The starting design was a 93-residue minibinder with three helices, modelled against a helix-hairpin-helix domain-containing protein from a Candidatus Bathyarchaeota archaeon. Its structures and the binding effects described here were computed estimates, and would need confirming by experiment.

Target sequence: MKKELLLLVKLEGIGRVRARILHNAGLKTVSDLKKASMEKLTGLPFIGLRLAKKIKDQVGGFIKAEEWERLRKGEESEQKAITEY

Starting design: DEDEFTDEIIDAINDRVDDEFDDSDDELEDLDDDDWMLIVFRLFIRIVDEIIDDYRGLNNPRHLRALRRLKEFLEDEYEEYKEEIRRRRKKKG

Predicted structure:
């Protein structure tokens, strides 16, 4: 399996087929999936409304995933999430 | 109702195709994106046909209608995708 797809296949419901479809559509990271509209997701081949909802729920569980990846500090974002919420 | 059933069918077919890629060699993964998608379309359509054949014995006309609509949709998408590949390769060439 291609390494660039490994991040996407970690999501429940996404195997190598759907991971490649998402990647080819430009949705390569959790951040890309988080900002993608439901219309964009369901407009892709083999991705229906149920899976699109499941994807959005999972990437919502990776709160600030793009920020987490970018900042590798970890602790700063974690502290803000604790105090803010 | 029919949308929810169709989603379940698509999920099941995707799992089956994923299993076939897991069983096949890495040559399928090395295919150009265009060729890879053509193979996926053909696999999906073949599996939908198999499910339609199985579903005739279950006597569920709403699910059978949804399956036939899914097949027709996939066949249309497959033909459109082949046309798009032809256009892109023509411009590229």

The binder's first two helices lay against a hydrophobic patch formed by target V17, I21, P45 and F46, and its third helix also reached F46. Around this patch, binder D11, D22, E29 and D33 made salt bridges to target R16, R18 and R20. Each trial was compared with the best design so far, called the parent.

Trial 1 changed V to R at position 17 and F to R at position 44. Binder V17 in helix 1 had rested on the target's own V17, and F44 in helix 2 on target F46. The predicted consequence was weaker binding. The variant could not be placed reliably on the target, perhaps because positive charges now faced a hydrophobic patch bordered by arginines.

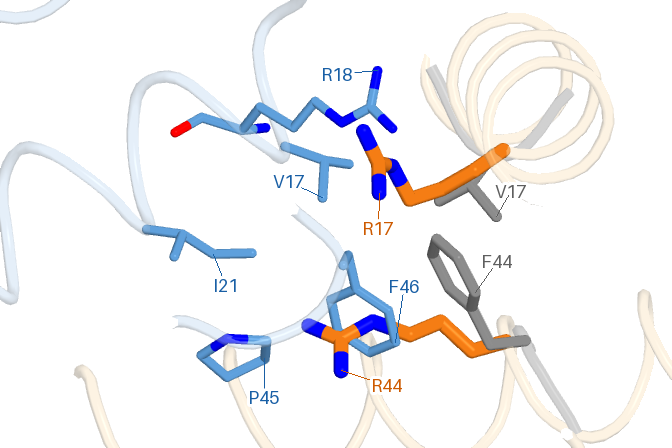
V to R at position 17 and F to R at position 44 near target V17 and F46, with old side chains gray, new ones orange and target residues blue. Only one of the repeated predictions is pictured each time, with dashes for its possible hydrogen bonds; the text follows the consensus of the predictions, so the two can differ.

Trial 2 changed E to L at position 2, which had no regular partner, and F to Y at position 41, a helix 2 residue lying against target F46. The modelled grip tightened, and the variant became the parent. L2 grazed target Q79, while Y41 kept the aromatic contact with F46. Such similar contacts did not explain the gain.

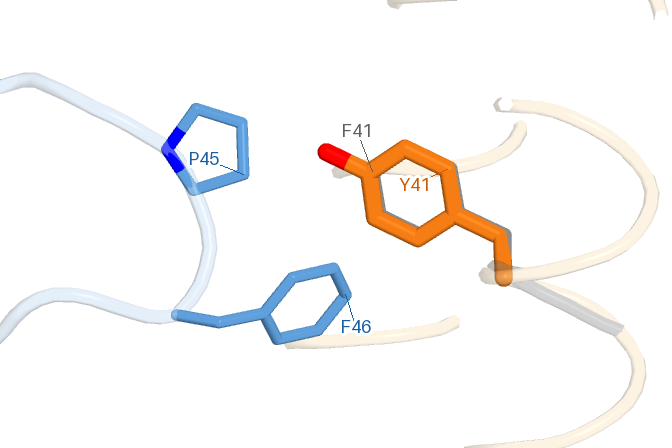
F to Y at position 41, beside target P45 and F46.

Trial 3 made two substitutions in helix 1, E to I at position 4 and N to Q at position 14. E4 had no lasting contact, whereas N14 leaned on target R18. Predicted binding worsened. No dependable arrangement of the complex emerged, leaving it unclear whether the longer amide or the lost acid was responsible.

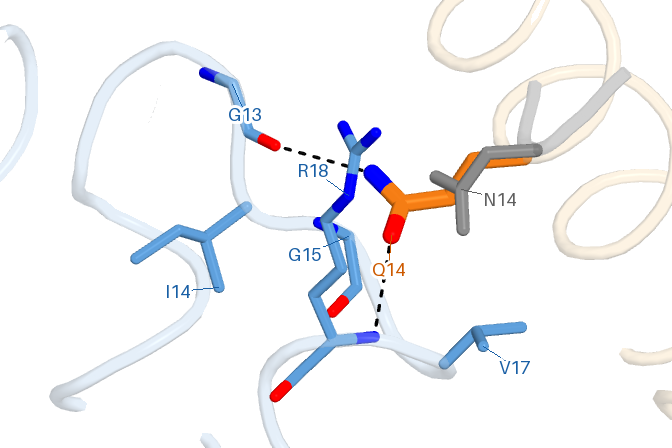
N to Q at position 14, near target V17 and R18.

Trial 4 changed N to M at position 14, next to target R18, and D to N at position 33, where helix 2 made a salt bridge to target R20 and a hydrogen bond to target N24. The variant showed better computed binding and was carried forward. M14 reached target V17 and F46 as well as R18, and N33 hydrogen-bonded to both R20 and N24. Methionine, flexible and nonpolar, may have extended the hydrophobic contact in a way the similarly sized but polar glutamine could not.

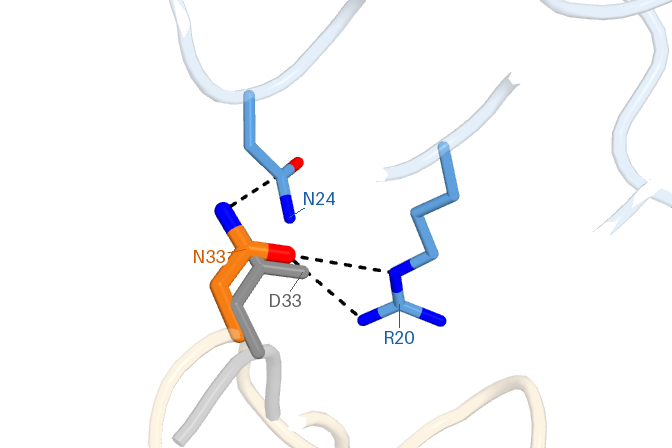
D to N at position 33, with target R20 and N24.

Trial 5 changed D to L at position 18 and D to G at position 30. In helix 1, D18 had touched target G15 and R16 and hydrogen-bonded to the backbone of target V17, while D30, in the following loop, paired with target K2. The substitutions were predicted to strongly disfavor complex formation. No convincing placement was found. Leucine cannot accept a hydrogen bond through its side chain, and glycine removed a charge and may have loosened the loop, so either could have contributed.

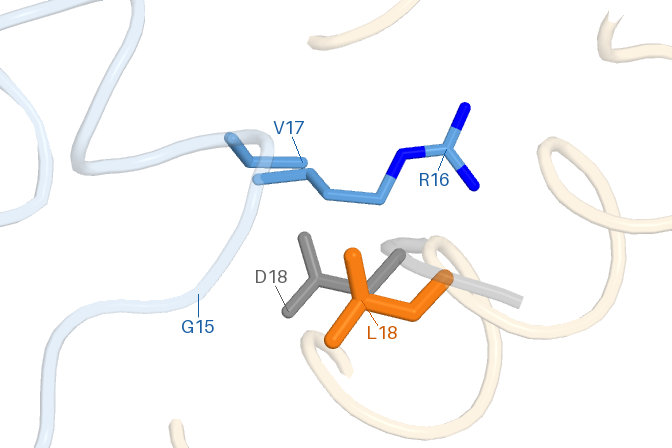
D to L at position 18, near target G15, R16 and V17.

Trial 6 altered helix 3, with R to Y at position 69 and L to Y at position 74. R69 had touched target I82 and Y85 and hydrogen-bonded to the backbone of target A81 and I82, while L74 lay against target F46. The pair boosted predicted affinity and entered the parent. Y69 rested on target A81, I82 and Y85, and Y74 kept the F46 contact while adding a hydrogen bond to its backbone. Tyrosine plausibly suited a spot offering both a ring and an exposed peptide group. Nearby, binder I10 reached target F46, and D11 took over from D7 in a salt bridge with target R50.

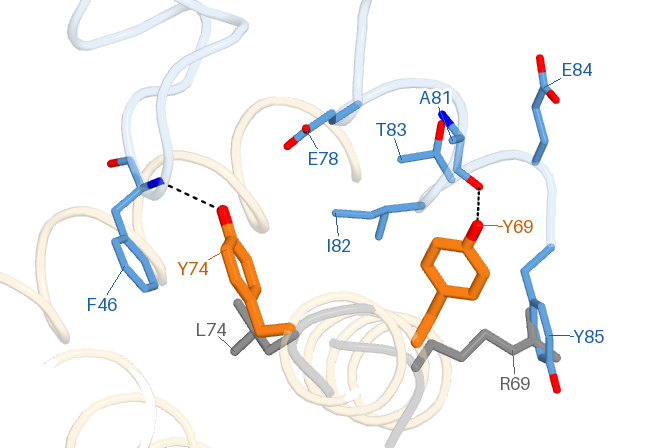
R to Y at position 69 and L to Y at position 74, with target F46, A81, I82 and Y85.

Trial 7 changed W to Q at position 36 and M to F at position 37 in helix 2. W36 had covered target V17, R20 and I21, and M37 had touched target I21, P45 and F46. The computed result was weaker binding. Q36 held no consistent contact, F37 met target R20 and I21, and the binder loop lost its backbone hydrogen bonds to R20. Removing the broad indole ring probably left part of the hydrophobic patch uncovered.

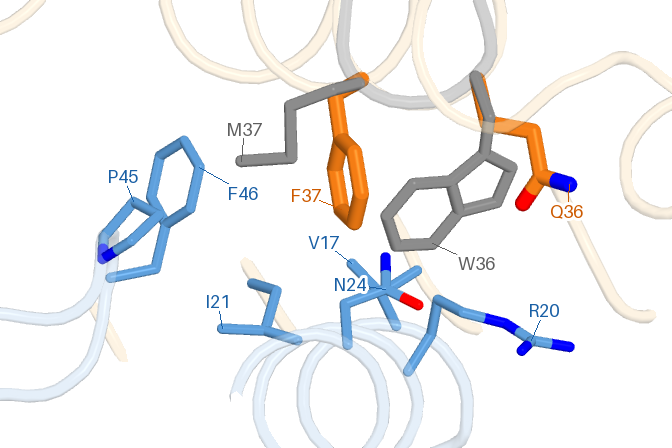
W to Q at position 36 and M to F at position 37, facing target V17, R20, I21 and F46.

Trial 8 changed D to E at position 11 and D to H at position 18. D11 had bridged target R18 and R50, and D18 had bonded to the backbone of target V17. The predicted hold on the target loosened. E11 paired only with R18, while H18 touched more of the target and bonded to the backbone of both V17 and R18. The longer acid may have fitted poorly between the arginines, or this positive region may have preferred a negative charge at position 18.

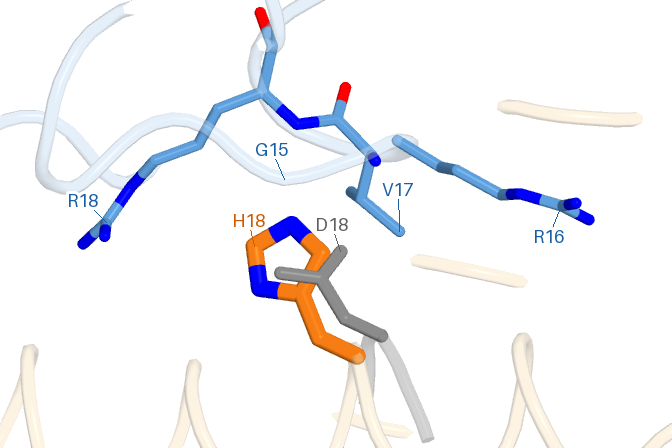
D to H at position 18, with target G15, R16, V17 and R18.

Trial 9 changed D to V at position 32, a loop residue that brushed target R20, and Y back to F at position 41, against target F46. Modelled binding worsened. V32 made no regular contact, F41 still met F46, and binder E29 lost its salt bridge to target R16. The result fitted a preference for tyrosine at position 41, although the loss of a loop acid could equally have explained it.

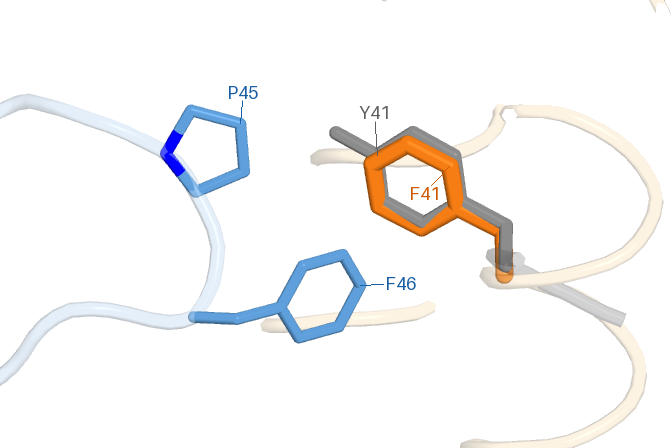
Y to F at position 41, beside target P45 and F46.

Trial 10 changed M to V at position 37, which had spanned target I21, P45 and F46, and F to L at position 73, a helix 3 residue with no settled partner. The variant showed poorer predicted binding. V37 only skimmed target P45, L73 grazed target E78, and Y74 lost its hydrogen bond to the target backbone. Valine was perhaps too short to reach across the patch.

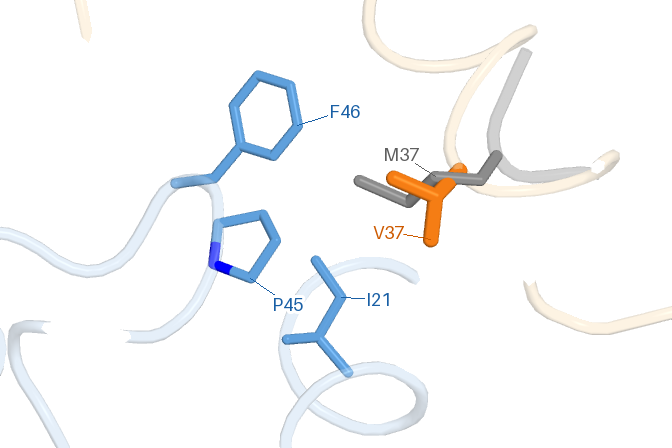
M to V at position 37, opposite target I21, P45 and F46.

Trial 11 changed L to N at position 28, a loop residue in light contact with target R20, and F to R at position 44, against target F46. These substitutions were expected to disfavor complex formation. N28 still brushed R20 and R44 still touched F46, but binder I10 and M14 lost hydrophobic contacts. Together with trial 1, this suggested that arginine was a poor replacement for the ring, though it was never tested alone.

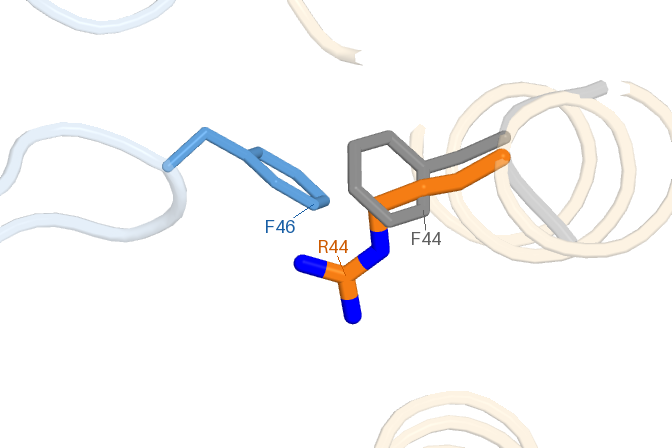
F to R at position 44, beside target F46.

Trial 12 changed E to V at position 8, where helix 1 leaned on target R50, and M to F at position 37, over target I21, P45 and F46. The pair left predicted affinity about the same, and the parent was retained. V8 still touched R50, and F37 rested on I21 alone. Since phenylalanine appeared tolerable here, the loss of W36 became the likelier cause of the decline in trial 7.

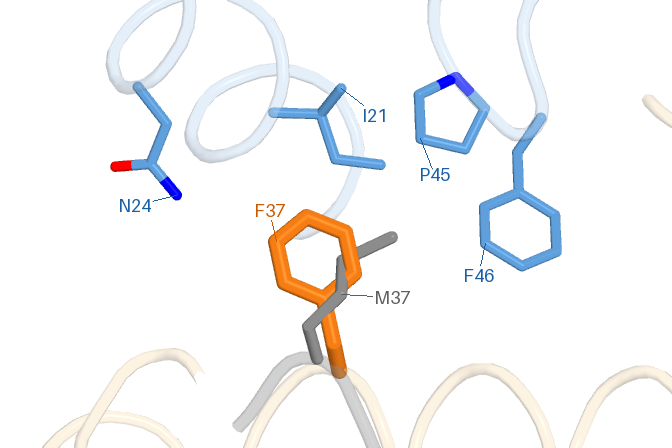
M to F at position 37, near target I21, P45 and F46.

Trial 13 changed I to L at position 10, against target F46, and E to D at position 29, a loop residue that paired with target R16 and bonded through its backbone to target R20. The computed outcome was improved binding, making this the new parent. L10 stayed on F46. D29 kept the R20 bond and engaged target M1 and K2, while binder D26 also bonded to the M1 backbone. The shorter acid may have settled the loop against the start of the target chain, although leucine could share the credit.

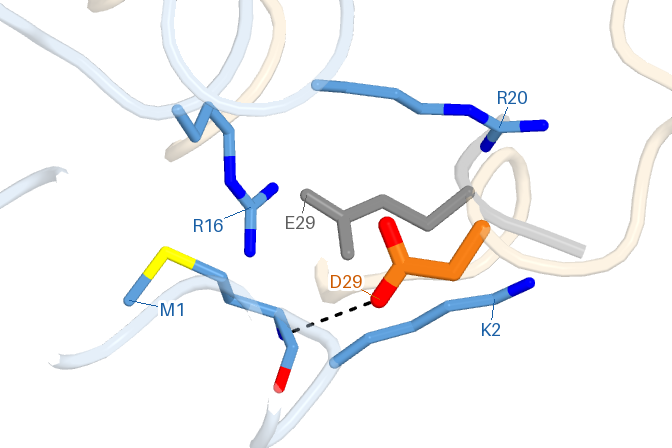
E to D at position 29, with target M1, K2, R16 and R20.

Trial 14 changed I to L at position 13 in helix 1 and I to F at position 51 in helix 2, neither of which regularly met the target. The modelled grip stayed much as it was, and neither substitution was kept. The new side chains also remained clear of the target, presumably preserving the hydrophobic character of these positions.

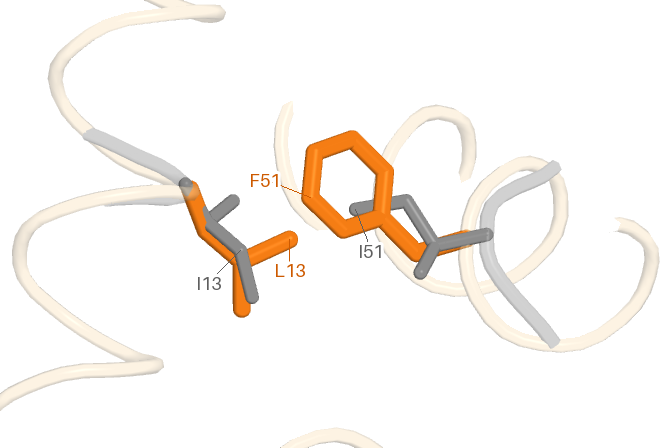
I to L at position 13 and I to F at position 51, with no target residue near enough to be drawn.

Trial 15 changed D to A at position 25 in the loop and E to A at position 83 in helix 3. Neither acid had a persistent partner on the target. Predicted binding held roughly level, so the parent stood. A25 lightly touched target R16, and A83 made no contact. Acids outside the interface salt bridges seemed dispensable here.

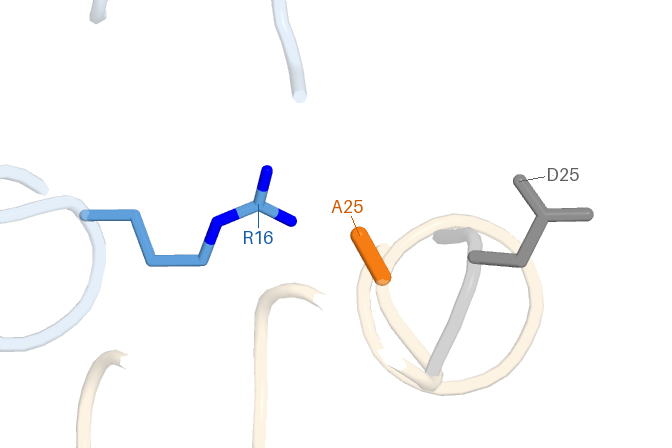
D to A at position 25, near target R16.

Trial 16 changed E to Y at position 8, beside target R50, and S to N at position 24, which had no consistent contact at the end of helix 1. The variant showed essentially unchanged computed binding and was set aside. Y8 lay against R50, and binder N24 stayed free. With glutamate, valine and tyrosine all accommodated, position 8 appeared undemanding.

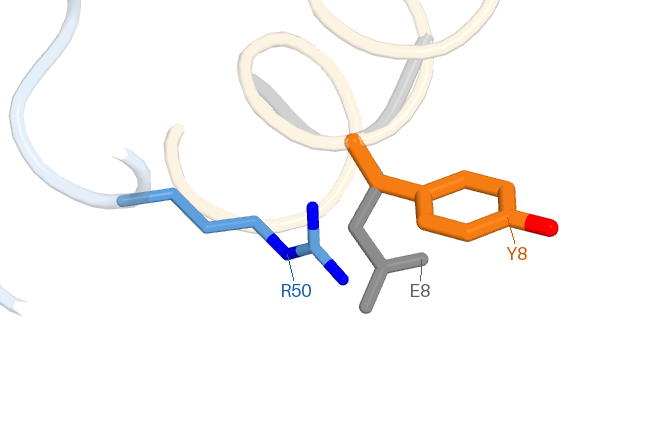
E to Y at position 8, beside target R50.

Trial 17 changed D to W at both positions 7 and 11. D7 had sat against target G48 and R50, hydrogen-bonding to the backbone of L49 and R50, and D11 had bridged target R18 and R50. Complex formation was predicted to be heavily disfavored. W7 still touched G48 and R50, and W11 met target L51 and K54, but the hydrogen bonds and salt bridges were gone. Bulky rings apparently could not replace small acids at a site rich in backbone amides and positive charge.

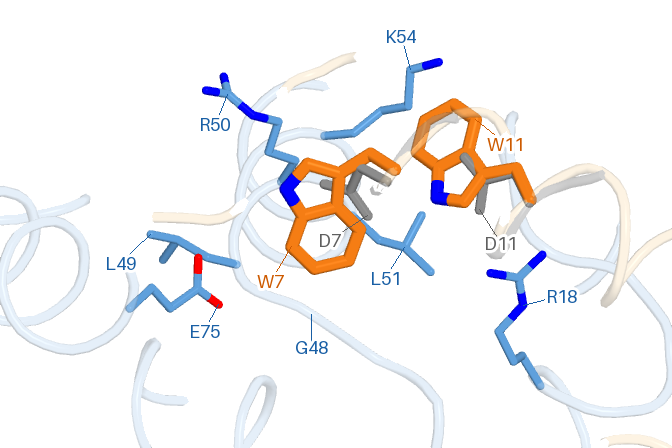
D to W at positions 7 and 11, near target R18, G48, R50, L51 and K54.

Trial 18 changed D to Y at position 7, the partner of the target backbone at L49 and R50, and L to A at position 10, against target F46. The pair compromised predicted affinity. Y7 touched target R50 and hydrogen-bonded to target E75 in place of the backbone, while A10 fell short of the target. Losing either the backbone anchor or the hydrophobic contact could account for the decline.

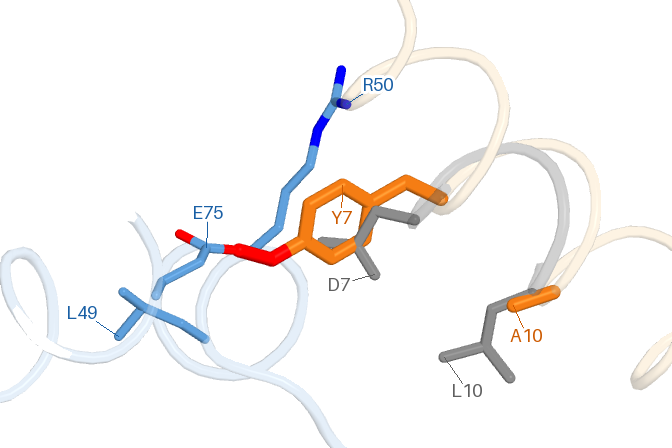
D to Y at position 7 and L to A at position 10, near target L49, R50 and E75.

Trial 19 changed D to S at position 1 and E to H at position 72 in helix 3. Neither old residue had a stable contact with the target. The predicted effect was better binding, and both substitutions were adopted. S1 grazed target E78, H72 remained unengaged, and N33 regained its packing against target N24. The contacts explained little, though removing an acid near target E75 and E78 may have eased repulsion.

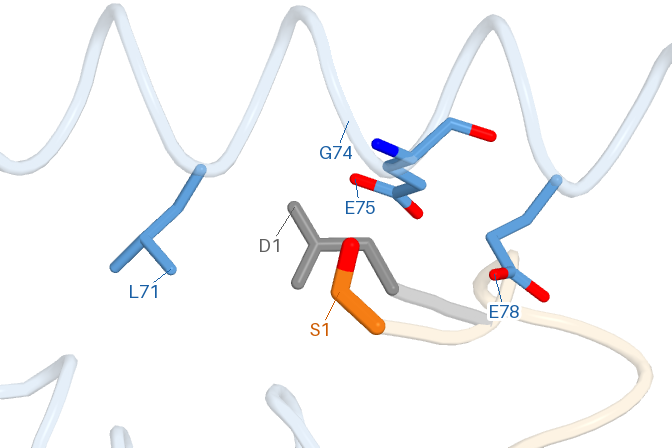
D to S at position 1, near target E75 and E78.

The variant from trial 19 was the best overall, combining the substitutions of trials 2, 4, 6, 13 and 19. Its predicted binding was far better than that of the starting design, and its interface was modelled with confidence, although Y69 was no longer among the regular contacts.

Final design: SLDEFTDEILDAIMDRVDDEFDDSDDELDDLDNDDWMLIVYRLFIRIVDEIIDDYRGLNNPRHLRALRYLKHFYEDEYEEYKEEIRRRRKKKG

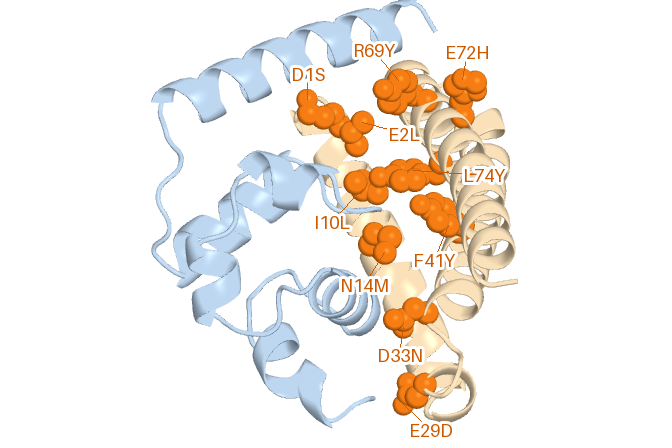
The whole final complex, with the target pale blue, the binder pale orange and side chains that differ from the start shown as orange spheres.

The predictions favored a binder that covered target V17, I21, P45 and F46 with nonpolar side chains: L10, M14, V17, F21, W36, V40 and F44, with methionine or phenylalanine at position 37. Tyrosines at positions 41 and 74 accompanied gains beside target F46, the latter also bonding to its backbone. Around the patch, the models favored short polar residues: D7 and D18 against the target backbone, D11 between target R18 and R50, D29 near target M1 and R16, and N33 facing target R20 and N24. Position 8 and several positions outside the interface were permissive.

Because the substitutions came in pairs, these preferences remained inferences. The computed results argued against placing arginine on the hydrophobic patch, shrinking the side chains at positions 10, 36 or 37, and replacing the aspartates at positions 7, 11 or 18 with larger residues, even when the replacement touched more of the target.